The target, an antibiotic biosynthesis monooxygenase from Pseudomonadota: MAAGVILEVKAKPGTGDELVAFFRSILPETRAHDGCTSVETLRNSDDPDLVVVVEVWESREQYEKYLAWQRDRGTSARLIGRLAESPSIRHFELTDA

The starting binder, a 119-residue nanobody: EVQLVESGGGVVQPGGSLRLSCAASGFTSIINIMYWYRQAAGIERELIASIDIDGTTKYVDSVKGRFTISRDNSENTMYLQMNSLRAEDTGLYYCAAEEKNPRATRIEWGQGTLVTVSS

Computed backbone of the complex, before any changes:
Amino acid sequence: MAAGVILEVKAKPGTGDELVAFFRSILPETRAHDGCTSVETLRNSDDPDLVVVVEVWESREQYEKYLAWQRDRGTSARLIGRLAESPSIRHFELTDA
Amino acid sequence: EVQLVESGGGVVQPGGSLRLSCAASGFTSIINIMYWYRQAAGIERELIASIDIDGTTKYVDSVKGRFTISRDNSENTMYLQMNSLRAEDTGLYYCAAEEKNPRATRIEWGQGTLVTVSS
């Protein structure tokens, strides 16, 4: 079953541009990862520090392997160091709607 | 309320040792992995060590052989034994925990404990 992931992150105050640039630097590799179908990065129109990444994966297992890989190589640490609060990662199944 | 509280930081001379502790509370599911980050001034936060619920550990090369991570799953407490400390180990040490459940992945971290290695 195809899996959806919504990652919501809040950058440290006034650093939303840097957070978007960080995603620009890492997401091409994410898109090339085994099982990644799509990745879209959105910024809240009223809060430039609030960023949402909407992802589609072939399976949740492939996404979880990817997340562990980013943790083990230190990319997750670099992301977390840019945030004002804990990231929100929510898991979904795709529907035919 | 989810909390991670680090302790054990301090000032130590090169070659010395410190033991850090991280107590996790308020999680409602199993914490599948715990880990330590550190951050020195002007440097991005870096992962240094992790330990999963089965006791499998991973370390970055710069600390292998000098640092030992361990955890007590019954108390959701993690430790970092730091030996042979060097000036470049100076920084703010954060613990972090990852809890998984069917709807969400929760990642939380503490406020950090300062380690200063200086003569």

The site spans a helical face of the target, including Arg60, Glu64, Arg71, Asp72, Arg78 and Ile80, a loop around Ser86, and a strand running from Ile89 to His91. The nanobody's CDR3 lies along that strand, while CDR1, CDR2 and several framework residues meet the helices. Numbering is sequential along each chain and follows no antibody scheme.

All structures and outcomes here are computed, and none has been confirmed by experiment. Each trial mutates the baseline, meaning the best design so far.

Binder Thr105, in CDR3, pairs backbones with target Ile89, rests against it and hydrogen-bonds to His91. What does T105Y do to binding?

It is predicted to impair it severely. No reliable pose emerges, so one can only infer that the tyrosine ring is too bulky here.

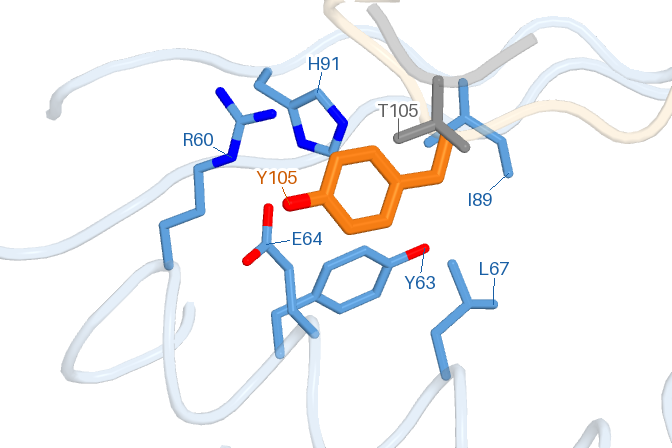
T105Y is laid onto the baseline pose, with the old side chain gray, the new one orange and target residues, including Ile89 and His91, blue. These views use one predicted model apiece and draw its polar contacts as dashes; the discussion ignores those that don't recur across predictions.

Binder Arg103, also in CDR3, shares a backbone hydrogen bond with target His91. Is R103W likely to hurt the interaction?

Yes, it is expected to hurt badly, and the binder cannot be placed with confidence. A large, rigid ring may keep the loop from aligning with the strand.

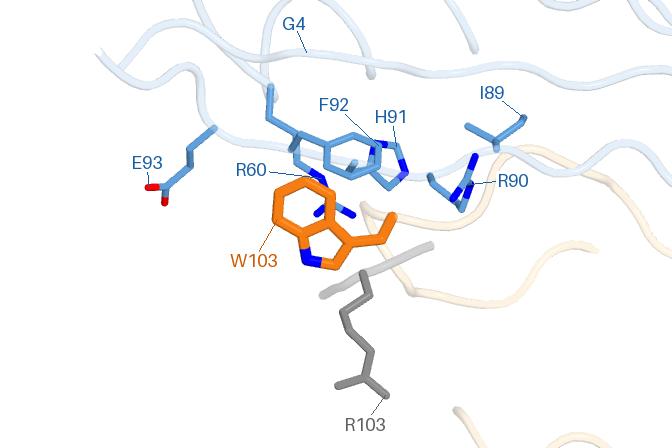
R103W is laid onto the baseline pose near target Arg90, His91 and Phe92.

In CDR1, binder Ile33 lies against target Arg71. Would swapping in I33D be an upgrade for binding?

No, it is a large predicted downgrade, with no dependable pose. An acid beside arginine looks attractive, but this position may need nonpolar contact with the arginine's carbon chain.

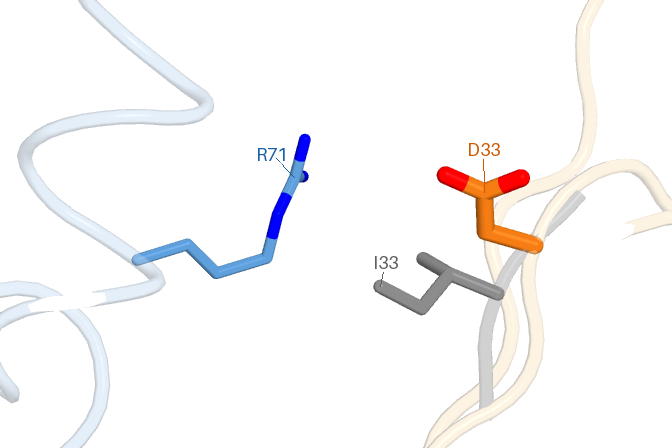
I33D is shown with target Arg71.

The backbone of binder Pro102, in CDR3, hydrogen-bonds to target Arg60. What is the net effect of P102I?

A heavy loss in predicted binding. The pose becomes uncertain and leaves no contacts to interpret, though isoleucine's branching next to the backbone may suit this bend poorly.

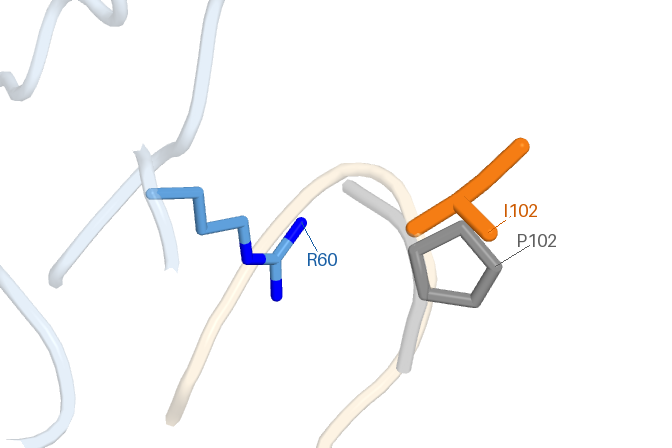
P102I is shown with target Arg60.

Binder Glu108, at the end of CDR3, hydrogen-bonds to target Ser86. Should E108Y be avoided?

Yes, modelled binding drops sharply, and no clear pose remains. Tyrosine probably cannot put its hydroxyl where the carboxylate accepts the serine's hydrogen bond.

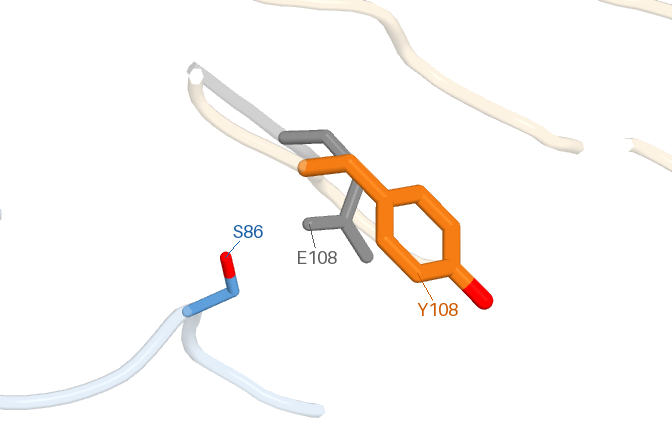
E108Y appears beside target Ser86.

E108R replaces the same binder glutamate, the partner of target Ser86, with a positive residue. Is this an upgrade or a downgrade?

A steep downgrade in the prediction, again without a trustworthy pose. Arginine's side chain donates hydrogen bonds, so both results suggest a need for a well-placed acceptor.

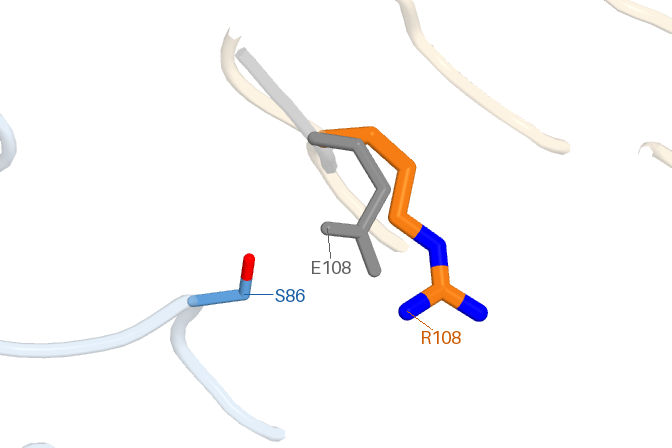
E108R is laid onto the baseline pose beside target Ser86.

I33E puts a longer acid where binder Ile33 touches target Arg71. How does binding respond?

It is predicted to suffer greatly, and the pose is unresolved. Since the extra reach offers no rescue, the likelier problem with both acids is the loss of nonpolar packing.

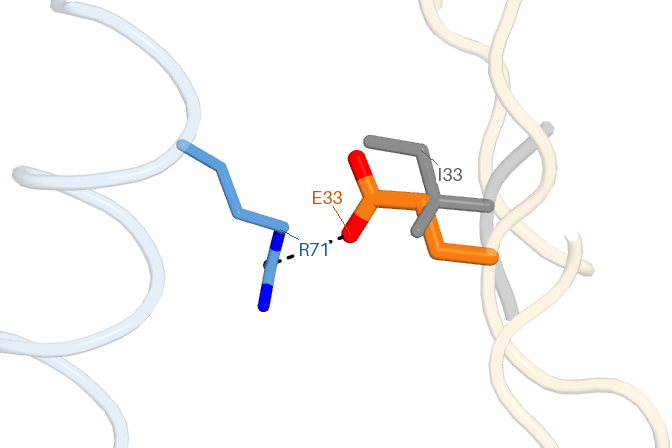
I33E appears beside target Arg71.

Binder Ile107, in CDR3, hydrogen-bonds through its backbone to target Ser86. Is I107S likely to weaken the interaction?

Yes, the computed loss is large, and no convincing pose is found. Serine offers the same backbone groups, which suggests that the hydrophobic side chain matters too.

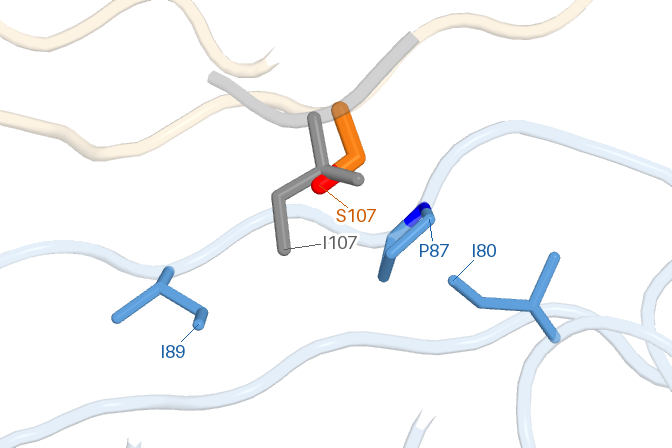
I107S is shown with target Ile80, Pro87 and Ile89.

Suppose R103G removes the side chain of binder Arg103, whose backbone pairs with target His91. Would that be an upgrade?

Yes, a predicted upgrade, and R103G enters the baseline. Gly103 keeps the backbone bond to His91. Given the tryptophan result, a small, flexible residue probably lets the loop settle against the strand more easily.

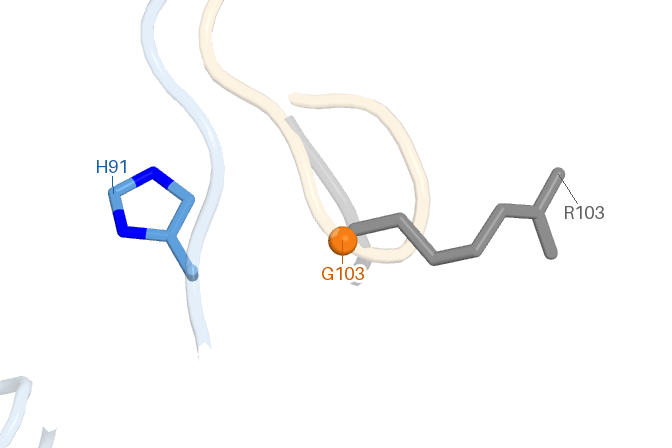
R103G is shown with target His91.

Binder Lys100, in CDR3, forms a salt bridge with target Glu64 in the starting design but only grazes it in this baseline. What is the net effect of K100H?

A net gain in modelled binding, making the baseline R103G+K100H. His100 hydrogen-bonds to Glu64, and its shorter, stiffer side chain may hold that contact more steadily than lysine does.

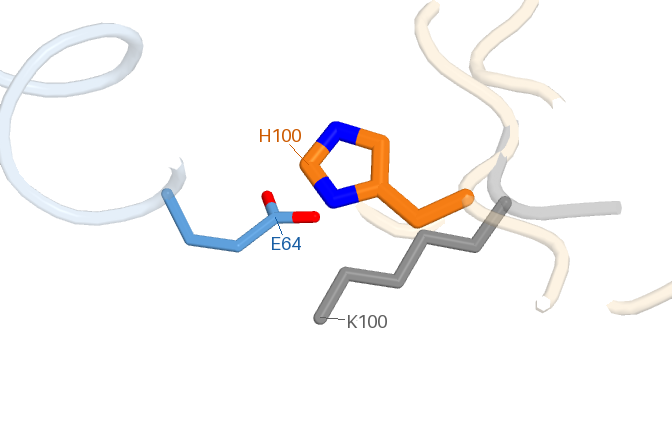
K100H appears beside target Glu64.

Binder Tyr35, in CDR1, leans on target Arg71. Should Y35I be avoided?

No, it boosts predicted binding and is carried forward. Ile35 still touches Arg71, and binder Arg45 gains contact with target Ile80. The smaller side chain may let this face of the nanobody sit closer to the helices.

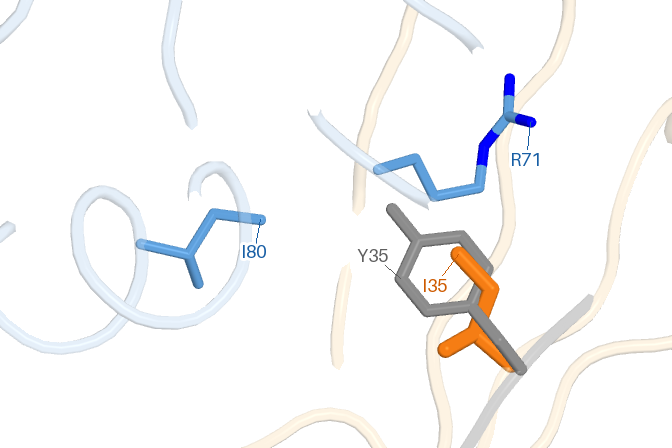
Y35I is shown with target Arg71 and Ile80.

Binder Lys58, in CDR2, rests against target Asp72 and forms a salt bridge with it. Is K58V an upgrade or a downgrade?

A major downgrade in computed binding. Val58 makes no lasting target contact, binder Tyr37 and Arg45 lose target Ile80, and binder Leu47 loses Asp72. The salt bridge appears to anchor the neighbouring framework contacts.

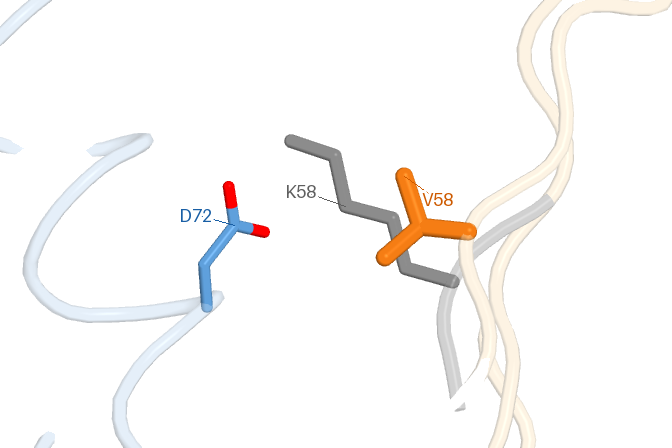
K58V appears beside target Asp72.

Binder Thr105 still pairs with and touches target Ile89, and now bonds to His91 through both backbone and side chain. What does T105I do to binding?

It impairs predicted binding. Ile105 keeps the backbone pairing and contacts target Leu67, Ile89 and His91, but the hydrogen bonds to His91 disappear, as does the one from binder His100 to target Glu64. Added nonpolar contact apparently cannot repay those losses.

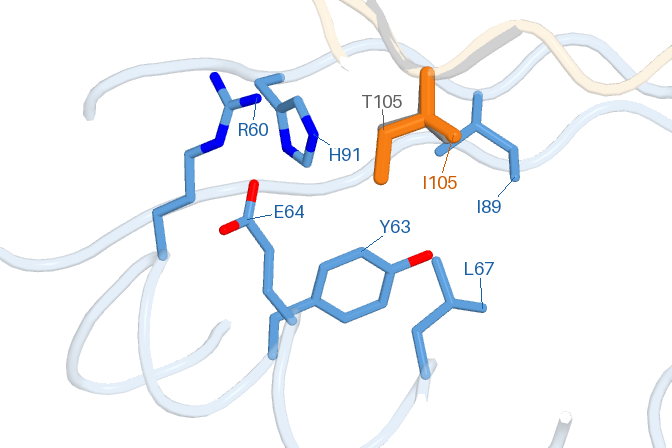
T105I is shown among target residues including Leu67, Ile89 and His91.

In this baseline, binder Ile107 touches target Ile89 besides making its backbone bond to Ser86. Is I107F likely to hurt?

Yes, binding is expected to weaken. Phe107 keeps the backbone bond but trades Ile89 for target Ile80 and Pro87. Binder His100 loses its bond to target Glu64, and binder Glu98 its packing against target Arg71. The ring may nudge the interface out of alignment, at a cost that outweighs separating the like charges of binder Arg45 and target Lys12.

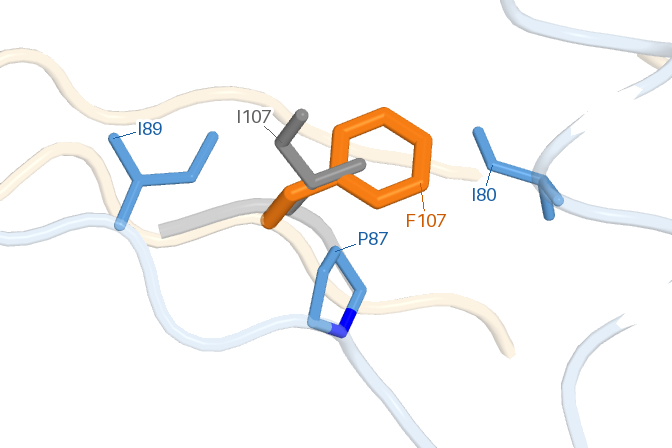
I107F is shown with target Ile80, Pro87 and Ile89.

Suppose T105N puts another polar residue where binder Thr105 meets target Ile89 and His91. Would that be an upgrade?

No, it is a large predicted downgrade. Asn105 touches both residues, pairs with Ile89 and hydrogen-bonds to His91, but the backbone bond to His91 is gone, and binder His100 loses its bond to target Glu64. These changes hardly explain so large a drop, though threonine's compact, branched shape may help keep the backbone extended.

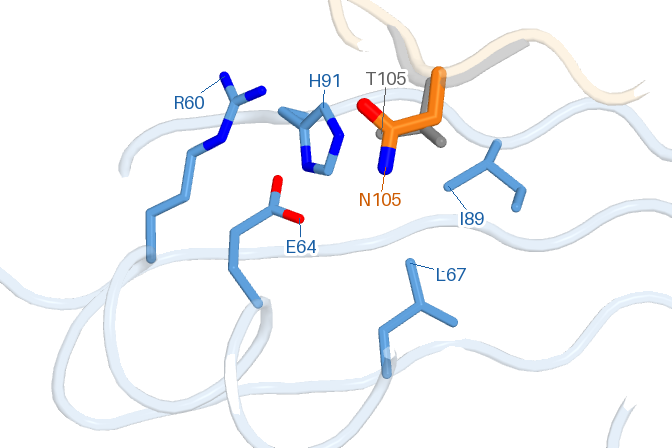
T105N is shown among target residues including Glu64, Ile89 and His91.

P102R replaces binder Pro102, whose backbone bonds to target Arg60. What is the net effect?

Essentially none on predicted binding, so the baseline keeps proline. Arg102 retains the backbone bond and adds a salt bridge to target Glu93, a gain perhaps offset by a looser loop. Proline is therefore not the only residue that fits, although isoleucine fared badly in the starting design.

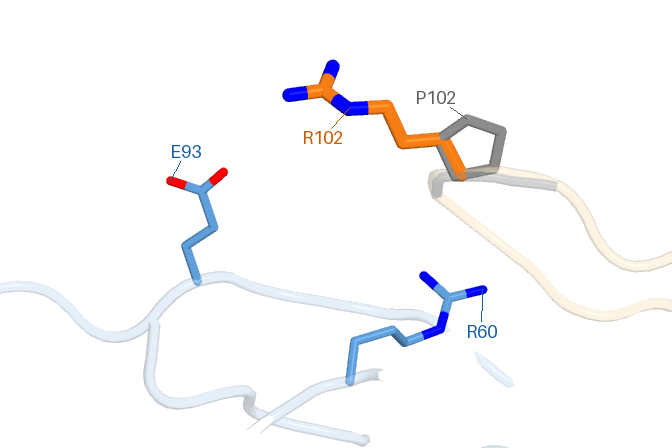
P102R is shown with target Arg60 and Glu93.

Binder Glu98, in CDR3, lies against target Arg71 and forms a salt bridge with it. Should E98D be avoided?

Yes, predicted binding falls steeply. The pose shifts, and Asp98 touches and pairs with target Arg78 instead. Binder Arg45 moves away from target Ile80 and Lys12, and binder Leu47 from target Asp72. Aspartate, one carbon shorter, probably cannot reach Arg71 from the original pose.

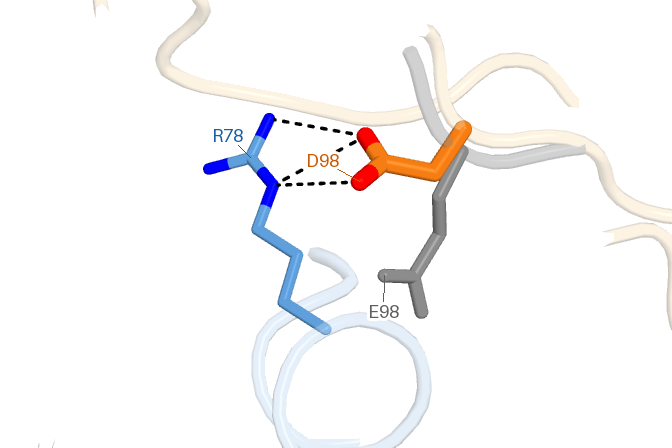
E98D is shown with target Arg78, with the baseline binder laid onto the new pose.

The best design of the series is R103G+K100H+Y35I, which has a confidently modelled interface and is predicted to bind far better than the start: EVQLVESGGGVVQPGGSLRLSCAASGFTSIINIMIWYRQAAGIERELIASIDIDGTTKYVDSVKGRFTISRDNSENTMYLQMNSLRAEDTGLYYCAAEEHNPGATRIEWGQGTLVTVSS

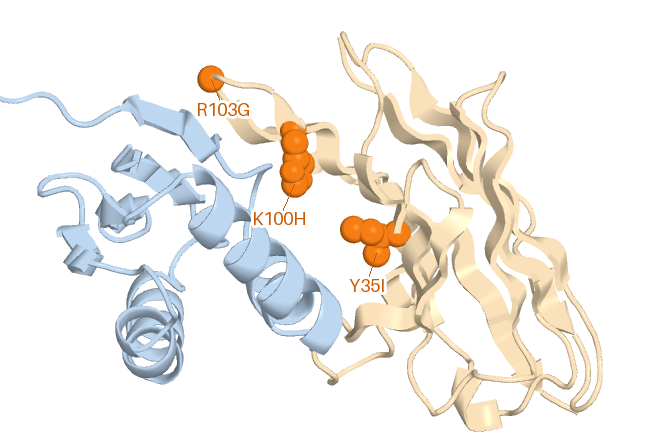
The final complex shows the target in pale blue and the binder in pale orange, with the residues changed by R103G+K100H+Y35I as orange spheres.

Against this target, the predictions favor a CDR3 that pairs its backbone with the strand at Ile89 and His91. In the binder, that means glycine at 103, threonine at 105 and isoleucine at 107, with proline or arginine at 102. They also favor polar partners of the right length: binder Glu98 for target Arg71, His100 for Glu64, Lys58 for Asp72 and Glu108 for Ser86. Isoleucines at binder positions 33 and 35 give target Arg71 a nonpolar surface to rest on. In the framework, binder Tyr37, Arg45 and Trp109 surround target Ile80, and binder Glu44 pairs with target Arg78 and Arg82, although no trial tests these positions.

The predictions argue against acids at binder position 33, aromatic rings at 103, 105, 107 or 108, isoleucine at 102, serine at 107, arginine at 108 and valine in place of Lys58. Even mild-looking swaps such as E98D, T105I and T105N lower modelled binding, so reach and shape seem to matter here as much as charge and polarity.